The target is a siderophore-interacting protein from Acetobacteraceae.

Target sequence: MRRIVVSQIVPLSTRMRRIVFTGADLHDFVAPGADDHVRLFFPSPGQAGPVLPRLVPRGKPDGHAPDGHEPDGEPVVARDYTPRRFDPASGELTIDFVLHDSGPAACWARHAVSGLWLGMGGPAASYLPPPICTAHLLIGDDTALPAIARMVEGYPVDHAITVLLATEETPKTYPLRRHGALTVHRYAPSKDGADLIAAIEALTLPPLSELHVWIAGEIDIVRHLRSHLIQKKAVPRDRIRAAGYWRAGKTGGGSHMEIGAALAPDA

Starting binder sequence: SLDAVVELILRMLQFDVRRDRKIIVRRPGRVILIVIRPDPLDDRFYRVPVRVITDRAGALFIKHDLYRVRRQ

Co-folded model of the target and the binder:
Amino acid sequence: MRRIVVSQIVPLSTRMRRIVFTGADLHDFVAPGADDHVRLFFPSPGQAGPVLPRLVPRGKPDGHAPDGHEPDGEPVVARDYTPRRFDPASGELTIDFVLHDSGPAACWARHAVSGLWLGMGGPAASYLPPPICTAHLLIGDDTALPAIARMVEGYPVDHAITVLLATEETPKTYPLRRHGALTVHRYAPSKDGADLIAAIEALTLPPLSELHVWIAGEIDIVRHLRSHLIQKKAVPRDRIRAAGYWRAGKTGGGSHMEIGAALAPDA
Amino acid sequence: SLDAVVELILRMLQFDVRRDRKIIVRRPGRVILIVIRPDPLDDRFYRVPVRVITDRAGALFIKHDLYRVRRQ
Repeated sequence: MRRIVVSQIVPLSTRMRRIVFTGADLHDFVAPGADDHVRLFFPSPGQAGPVLPRLVPRGKPDGHAPDGHEPDGEPVVARDYTPRRFDPASGELTIDFVLHDSGPAACWARHAVSGLWLGMGGPAASYLPPPICTAHLLIGDDTALPAIARMVEGYPVDHAITVLLATEETPKTYPLRRHGALTVHRYAPSKDGADLIAAIEALTLPPLSELHVWIAGEIDIVRHLRSHLIQKKAVPRDRIRAAGYWRAGKTGGGSHMEIGAALAPDA
Repeated sequence: SLDAVVELILRMLQFDVRRDRKIIVRRPGRVILIVIRPDPLDDRFYRVPVRVITDRAGALFIKHDLYRVRRQ
């Protein structure tokens, strides 16, 4: 468990806010996978600092639930986020926040100021694509942008990258920086992902033996895209990494985003 | 090659042959790499900072900071 302190806040757009964190506990931080997650622990409204889960010695649980509640205490508010960038020389960790909903994490990020602090755990696991894959198809929404940006920046310059985004962010508000081959297609967000499906249909895919596909965003759209690639484009399942980062609400009038909840990837 | 992937992971971990140990288990369609290093805070223990598993396509799944083992 690390304590991290807000050092700088950069409004990227009305929908996304960049926050830079520091702290001595970041001295050994590493996140080798572009889609790694850290778990952030937030204060509830009216609290001076976050409520942290009760620490249990390894191998001997004390019977308390680590999943968000302490007995007789305030609830633990935790959400998963992508570490957008870590600079080991300065000890600075950058995390980009999507501001779409009224959840406690988005509310905290909307009103955060320098000097506030969060608890942080992880990353517990990392994924690196198969080394034989030299062509990448990256598909996502705003919640996937930080991971996609890390892939675009960090994959070998001689790899080919195609990005399909359901986002209102622009190259001005959220640039994707790369010296190598990069093609980016942007579409307005929708509930059914129809523009993303049509984009996949219009693509000429690289040889499947070299293709890596990465998909993240709203879980129902992610499932639809994955199914389409397998069934209609014959992409092997082991070349696709797909994850739901949030689930849209059922009310029909608006989407409720629970950003960064790490679910086990679909098999 | 798989050897190139193992070397990449060891470099990412700053593997030191004088300090650290590695275990490689090769199975059909996958490889398991385990790194063992001294605990920096308590020299009575080793840490297992990573366990890496490849799948049939060669993707790498890395588990971090798994557990601590008493030296014996």

Every structure and binding outcome here is computed rather than measured.

## Variant 1

In brief, what does changing binder leucine 60 to tyrosine do to binding?

Prediction: Improvement. Tyr60 keeps leucine's backbone hydrogen bond and packing with target Leu128, and also reaches target Pro131. Aromatic rings sit well against proline, which may explain the gain, though the binder shifts and its Met12 leaves target Pro32. This variant becomes the incumbent.

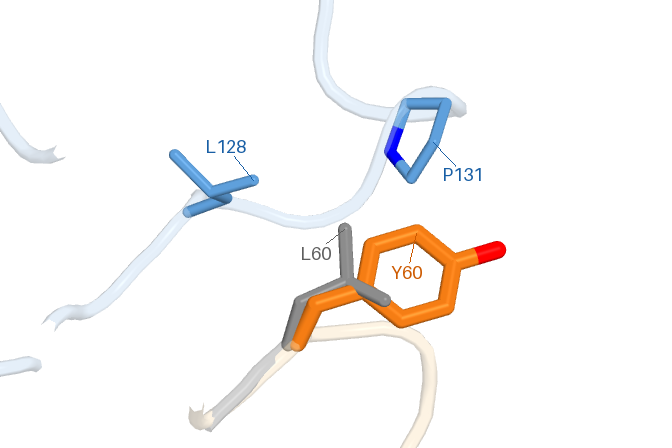
Leucine 60 to tyrosine beside target Leu128 and Pro131, with the old side chain gray, the new one orange and target residues blue. Only one of the repeated predictions is pictured each time, with dashes for its possible hydrogen bonds; the text counts only contacts that most of the models share.

## Variant 2

With aspartate 16 to serine and proline 49 to asparagine, is binding better, worse or the same?

Prediction: Worse. Neither binder position holds a lasting target contact before or after, so contacts do not explain the decline. Both substitutions are dropped.

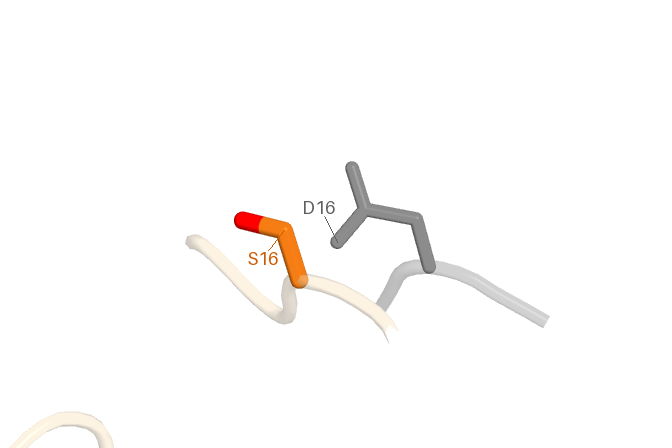
Aspartate 16 to serine, with no target residue close enough to draw.

## Variant 3

After leucine 41 to arginine and histidine 64 to glutamine, does the binder attach better?

Prediction: Yes, much better. Binder loop residue 41 trades packing on target His27 for packing on Ala24 and a salt bridge with Asp25. In the binder's fourth strand, Gln64 keeps the backbone bond to target Ala124 and hydrogen-bonds to the backbone of Val30, giving up histidine's packing and its bond to Ser126.

The binder repositions: its Met12 meets target Val30 and Pro32, while its Arg47 loses a salt bridge to target Asp28. Neither substitution can be credited alone, and both enter the incumbent.

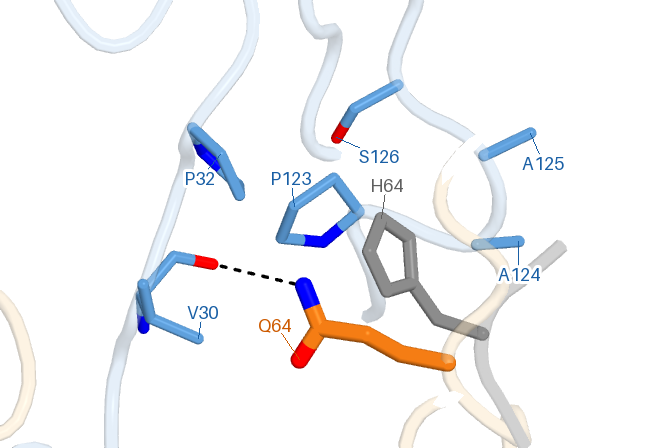
Histidine 64 to glutamine amid target Val30, Pro32 and Pro123 through Ser126.

## Variant 4

Does binding survive alanine 57 to glycine and lysine 63 to aspartate intact?

Prediction: No, it weakens sharply. In the incumbent, Ala57 rests against target Asp238 and Lys63 against target Ala267. The variant has no reliable placement on the target, so its contacts cannot be read. Neither substitution stays.

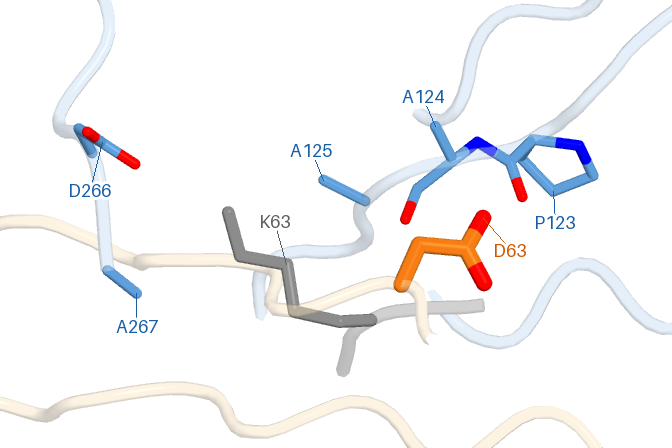
Lysine 63 to aspartate, overlaid on the earlier pose, near target Ala124, Asp266 and Ala267.

## Variant 5

What is the binding consequence of lysine 63 to aspartate alone?

Prediction: Steep decline. This substitution suffices to leave the binding arrangement uncertain. Aspartate is shorter than the lysine that reaches target Ala267, and its negative charge may be unwelcome near target Asp266. Lys63 stays.

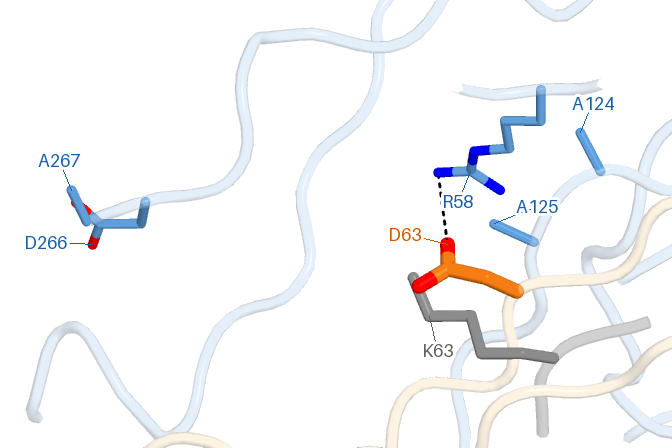
Lysine 63 to aspartate near target Arg58, Ala124, Ala125, Asp266 and Ala267.

## Variant 6

Is the leucine 13 to valine variant better than, worse than or level with the incumbent?

Prediction: Worse. From the binder's helix, Leu13 packs against target Asp28 and Val30, whereas the shorter valine only grazes Val30. The binder shifts, and its Arg37 and Pro40 lose target His27. Leucine's reach appears useful, and it is retained.

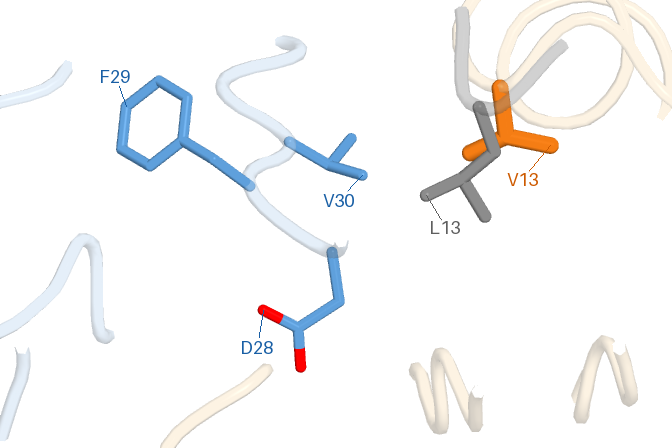
Leucine 13 to valine beside target Asp28, Phe29 and Val30.

## Variant 7

Do methionine 12 to glutamine and lysine 63 to aspartate make the binder attach better?

Prediction: No, far less well. The incumbent's Met12 lies against target Val30 and Pro32, but this variant finds no dependable position. Asp63 does that by itself, so little is learned about Gln12. Both are discarded.

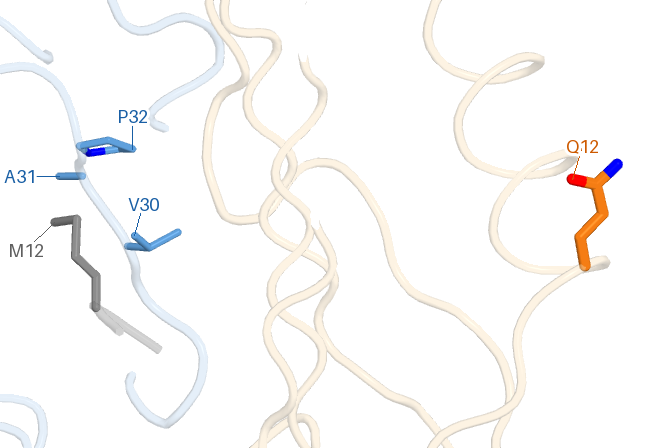
Methionine 12 to glutamine, overlaid on the earlier pose, beside target Val30, Ala31 and Pro32.

## Variant 8

Does binding come through lysine 63 to arginine intact?

Prediction: No, it weakens greatly. Arg63 packs on target Ala125 instead of Ala267, and the shifted binder loses contacts with target Leu128, Asp28 and Pro88. Positive charge is evidently not enough; lysine's slender shape may matter too. The incumbent stands.

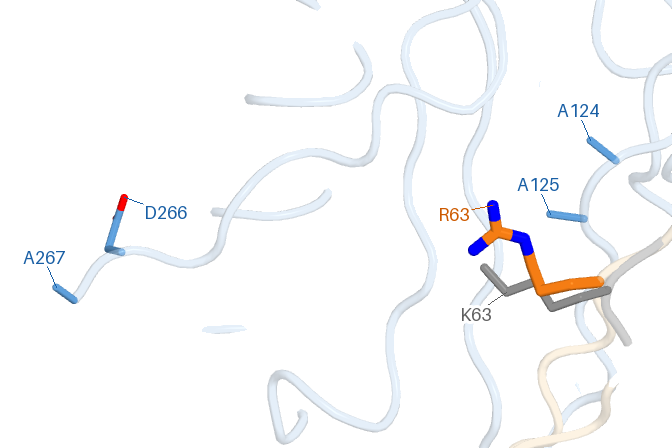
Lysine 63 to arginine near target Ala124, Ala125, Asp266 and Ala267.

## Variant 9

What do arginine 37 to threonine and arginine 41 to glutamine do to binding?

Prediction: Improvement. In the binder's second strand, Thr37 gives up arginine's packing and hydrogen bond with target His27. Gln41 stays against target Ala24 and replaces the Asp25 salt bridge with a hydrogen bond.

As the pose adjusts, binder Arg47 packs on target His27 and pairs with Asp28, despite nearing the like-charged Arg2. That rearrangement may outweigh the losses. Both substitutions join the incumbent.

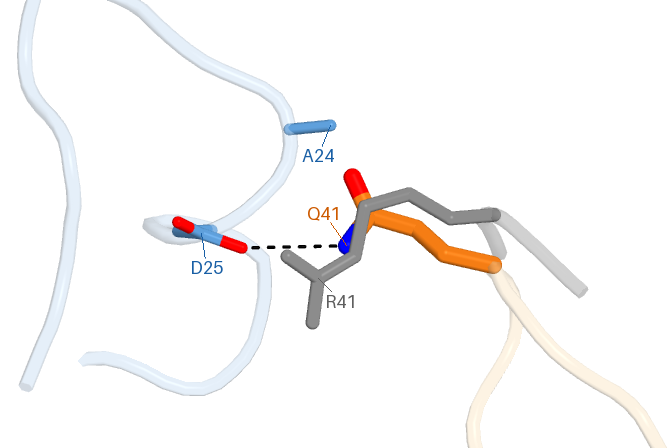
Arginine 41 to glutamine beside target Ala24 and Asp25.

## Variant 10

With proline 49 to asparagine and lysine 63 to aspartate, is binding better, worse or unchanged?

Prediction: Far worse. Binder Pro49 has no stable target partner, and Lys63 now only brushes target Ala124. Even so, the variant cannot be placed with confidence, as with earlier Asp63 variants. Neither substitution is kept.

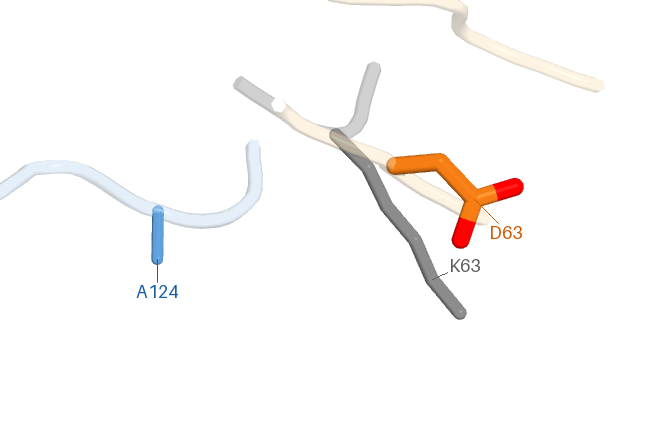
Lysine 63 to aspartate, overlaid on the earlier pose, near target Ala124.

## Variant 11

After glutamine 41 to phenylalanine, does the binder hold the target better?

Prediction: No, much less well. Phe41 still packs on target Ala24, but its ring cannot hydrogen-bond to Asp25. That carboxylate seems to prefer a polar donor, as glutamine and arginine both provide. Gln41 remains.

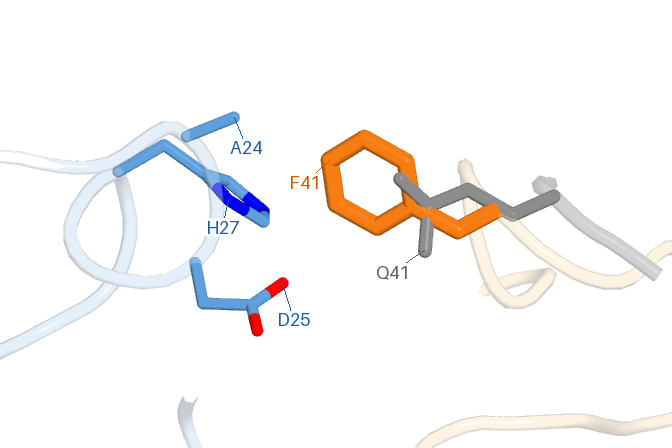
Glutamine 41 to phenylalanine near target Ala24, Asp25 and His27, with the old binder overlaid on the new pose.

## Variant 12

Does binding survive alanine 57 to leucine intact?

Prediction: No, it falls steeply. Both side chains touch target Asp238 from a binder loop, but a larger hydrophobic group may sit poorly against that charge. Binder Gln41 also loses target Ala24, and new bonds from binder Arg47 to target Asp25 do not appear to compensate. Ala57 stays.

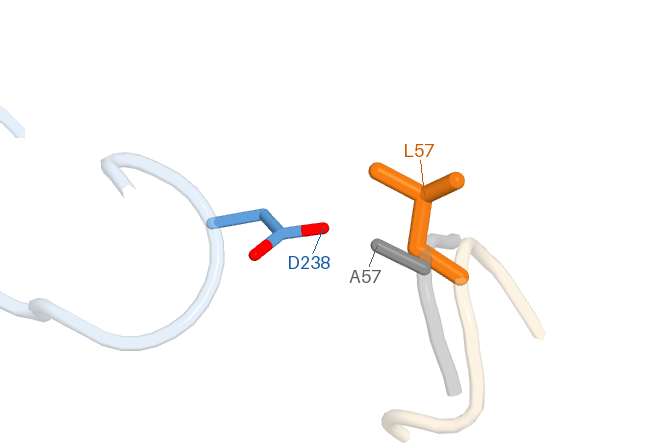
Alanine 57 to leucine beside target Asp238.

## Variant 13

What is the binding consequence of methionine 12 to glutamine with glutamine 41 to arginine?

Prediction: Essentially none. Gln12 keeps target Val30 but loses Pro32. Arg41 leaves target Ala24 and forms a salt bridge with Asp25, as does binder Arg47. Gains and losses may cancel, and the incumbent is unchanged.

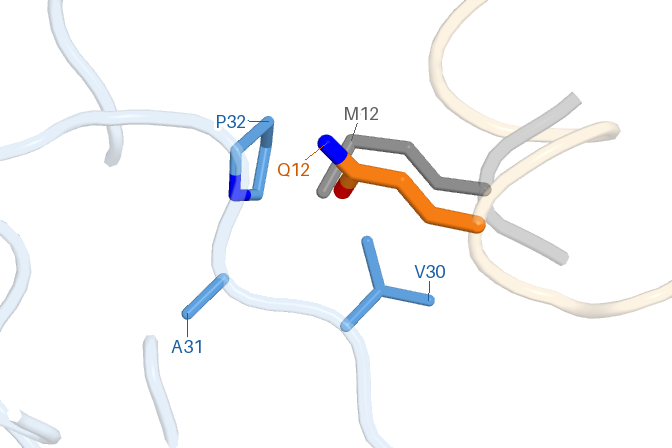
Methionine 12 to glutamine beside target Val30, Ala31 and Pro32.

## Variant 14

How does methionine 12 to glutamine with glutamine 14 to glycine compare with the incumbent?

Prediction: About the same. Gln12, similar in length to methionine, covers both target Val30 and Pro32, while Gly14 forfeits only a faint touch on target Pro88. Elsewhere, binder Leu13 gains target Asp28 and binder Ala57 loses target Asp238. Neither substitution is adopted.

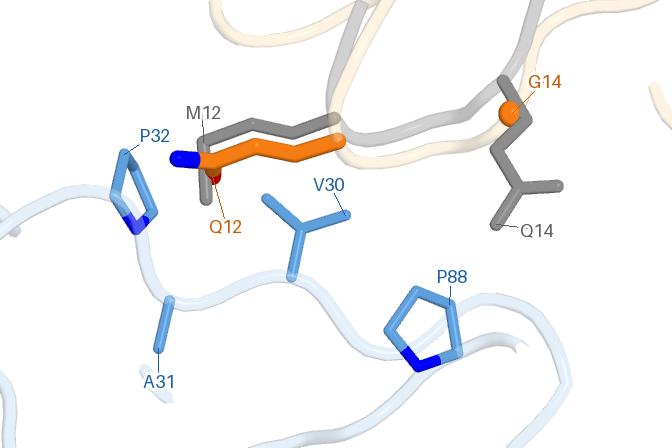
Methionine 12 to glutamine and glutamine 14 to glycine, with target Val30, Ala31, Pro32 and Pro88.

## Variant 15

Does the binder attach better after aspartate 55 to arginine and lysine 63 to aspartate?

Prediction: No, far less well. Binder Asp55 has no regular target contact, and Lys63 just skims target Ala124. Adding a positive charge at 55 does not rescue Asp63, and the pose is again unresolved. Both substitutions are dropped.

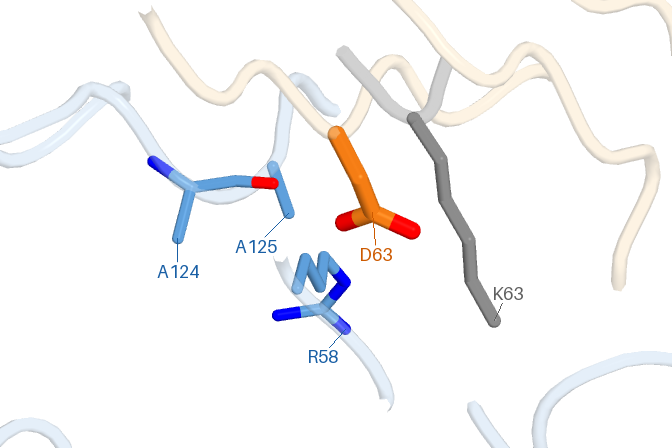
Lysine 63 to aspartate near target Arg58, Ala124 and Ala125.

## Variant 16

Does binding remain intact after threonine 37 to arginine?

Prediction: No, it weakens markedly. Neither residue keeps hold of the target, yet with arginine back, binder Pro40 loses target His27 and binder Gln41 loses target Ala24 and Asp25. Threonine, which suits strands, may help indirectly by positioning the neighboring loop. Thr37 stays.

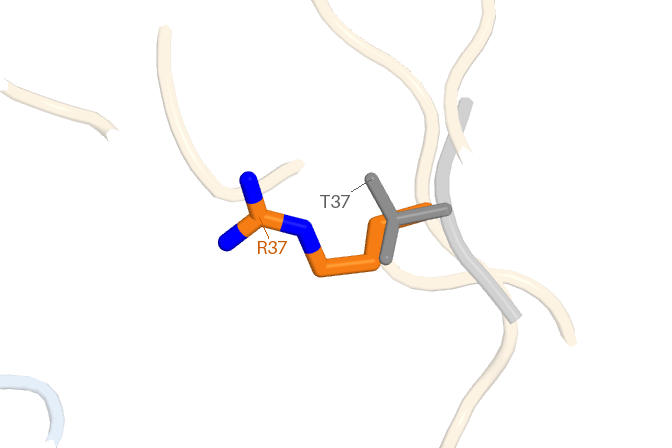
Threonine 37 to arginine, with the old binder overlaid on the new pose and no target residue close enough to draw.

## What the predictions favor

The best design is variant 9, carrying Thr37, Gln41, Tyr60 and Gln64. It is confidently modelled and predicted to bind far better than the start.

Final binder sequence: SLDAVVELILRMLQFDVRRDRKIIVRRPGRVILIVITPDPQDDRFYRVPVRVITDRAGAYFIKQDLYRVRRQ

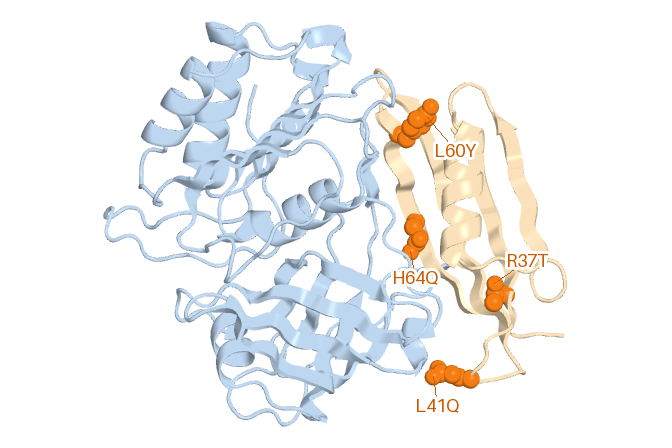
The final complex, with the target pale blue, the binder pale orange and side chains that differ from the start as orange spheres.

The predictions favor a binder strand whose residues 60, 62 and 64 make backbone hydrogen bonds with target Leu128, Ser126 and Ala124. Along it, Tyr60 reaches target Pro131, and Ala59 and Phe61 pack on target Tyr127. Glutamine at 64 fits, though it is never tested alone.

Target Val30 suits leucine at binder position 13, while position 12 seems to accept methionine or glutamine. Target Asp25 favors a hydrogen-bond donor at 41, with threonine at 37 supporting Gln41, and binder Arg47 pairs with target Asp28.

Above all, the predictions favor keeping lysine at 63, where both aspartate and arginine are costly. They also argue against leucine at 57, phenylalanine at 41, valine at 13, and arginine at 37 alongside Gln41.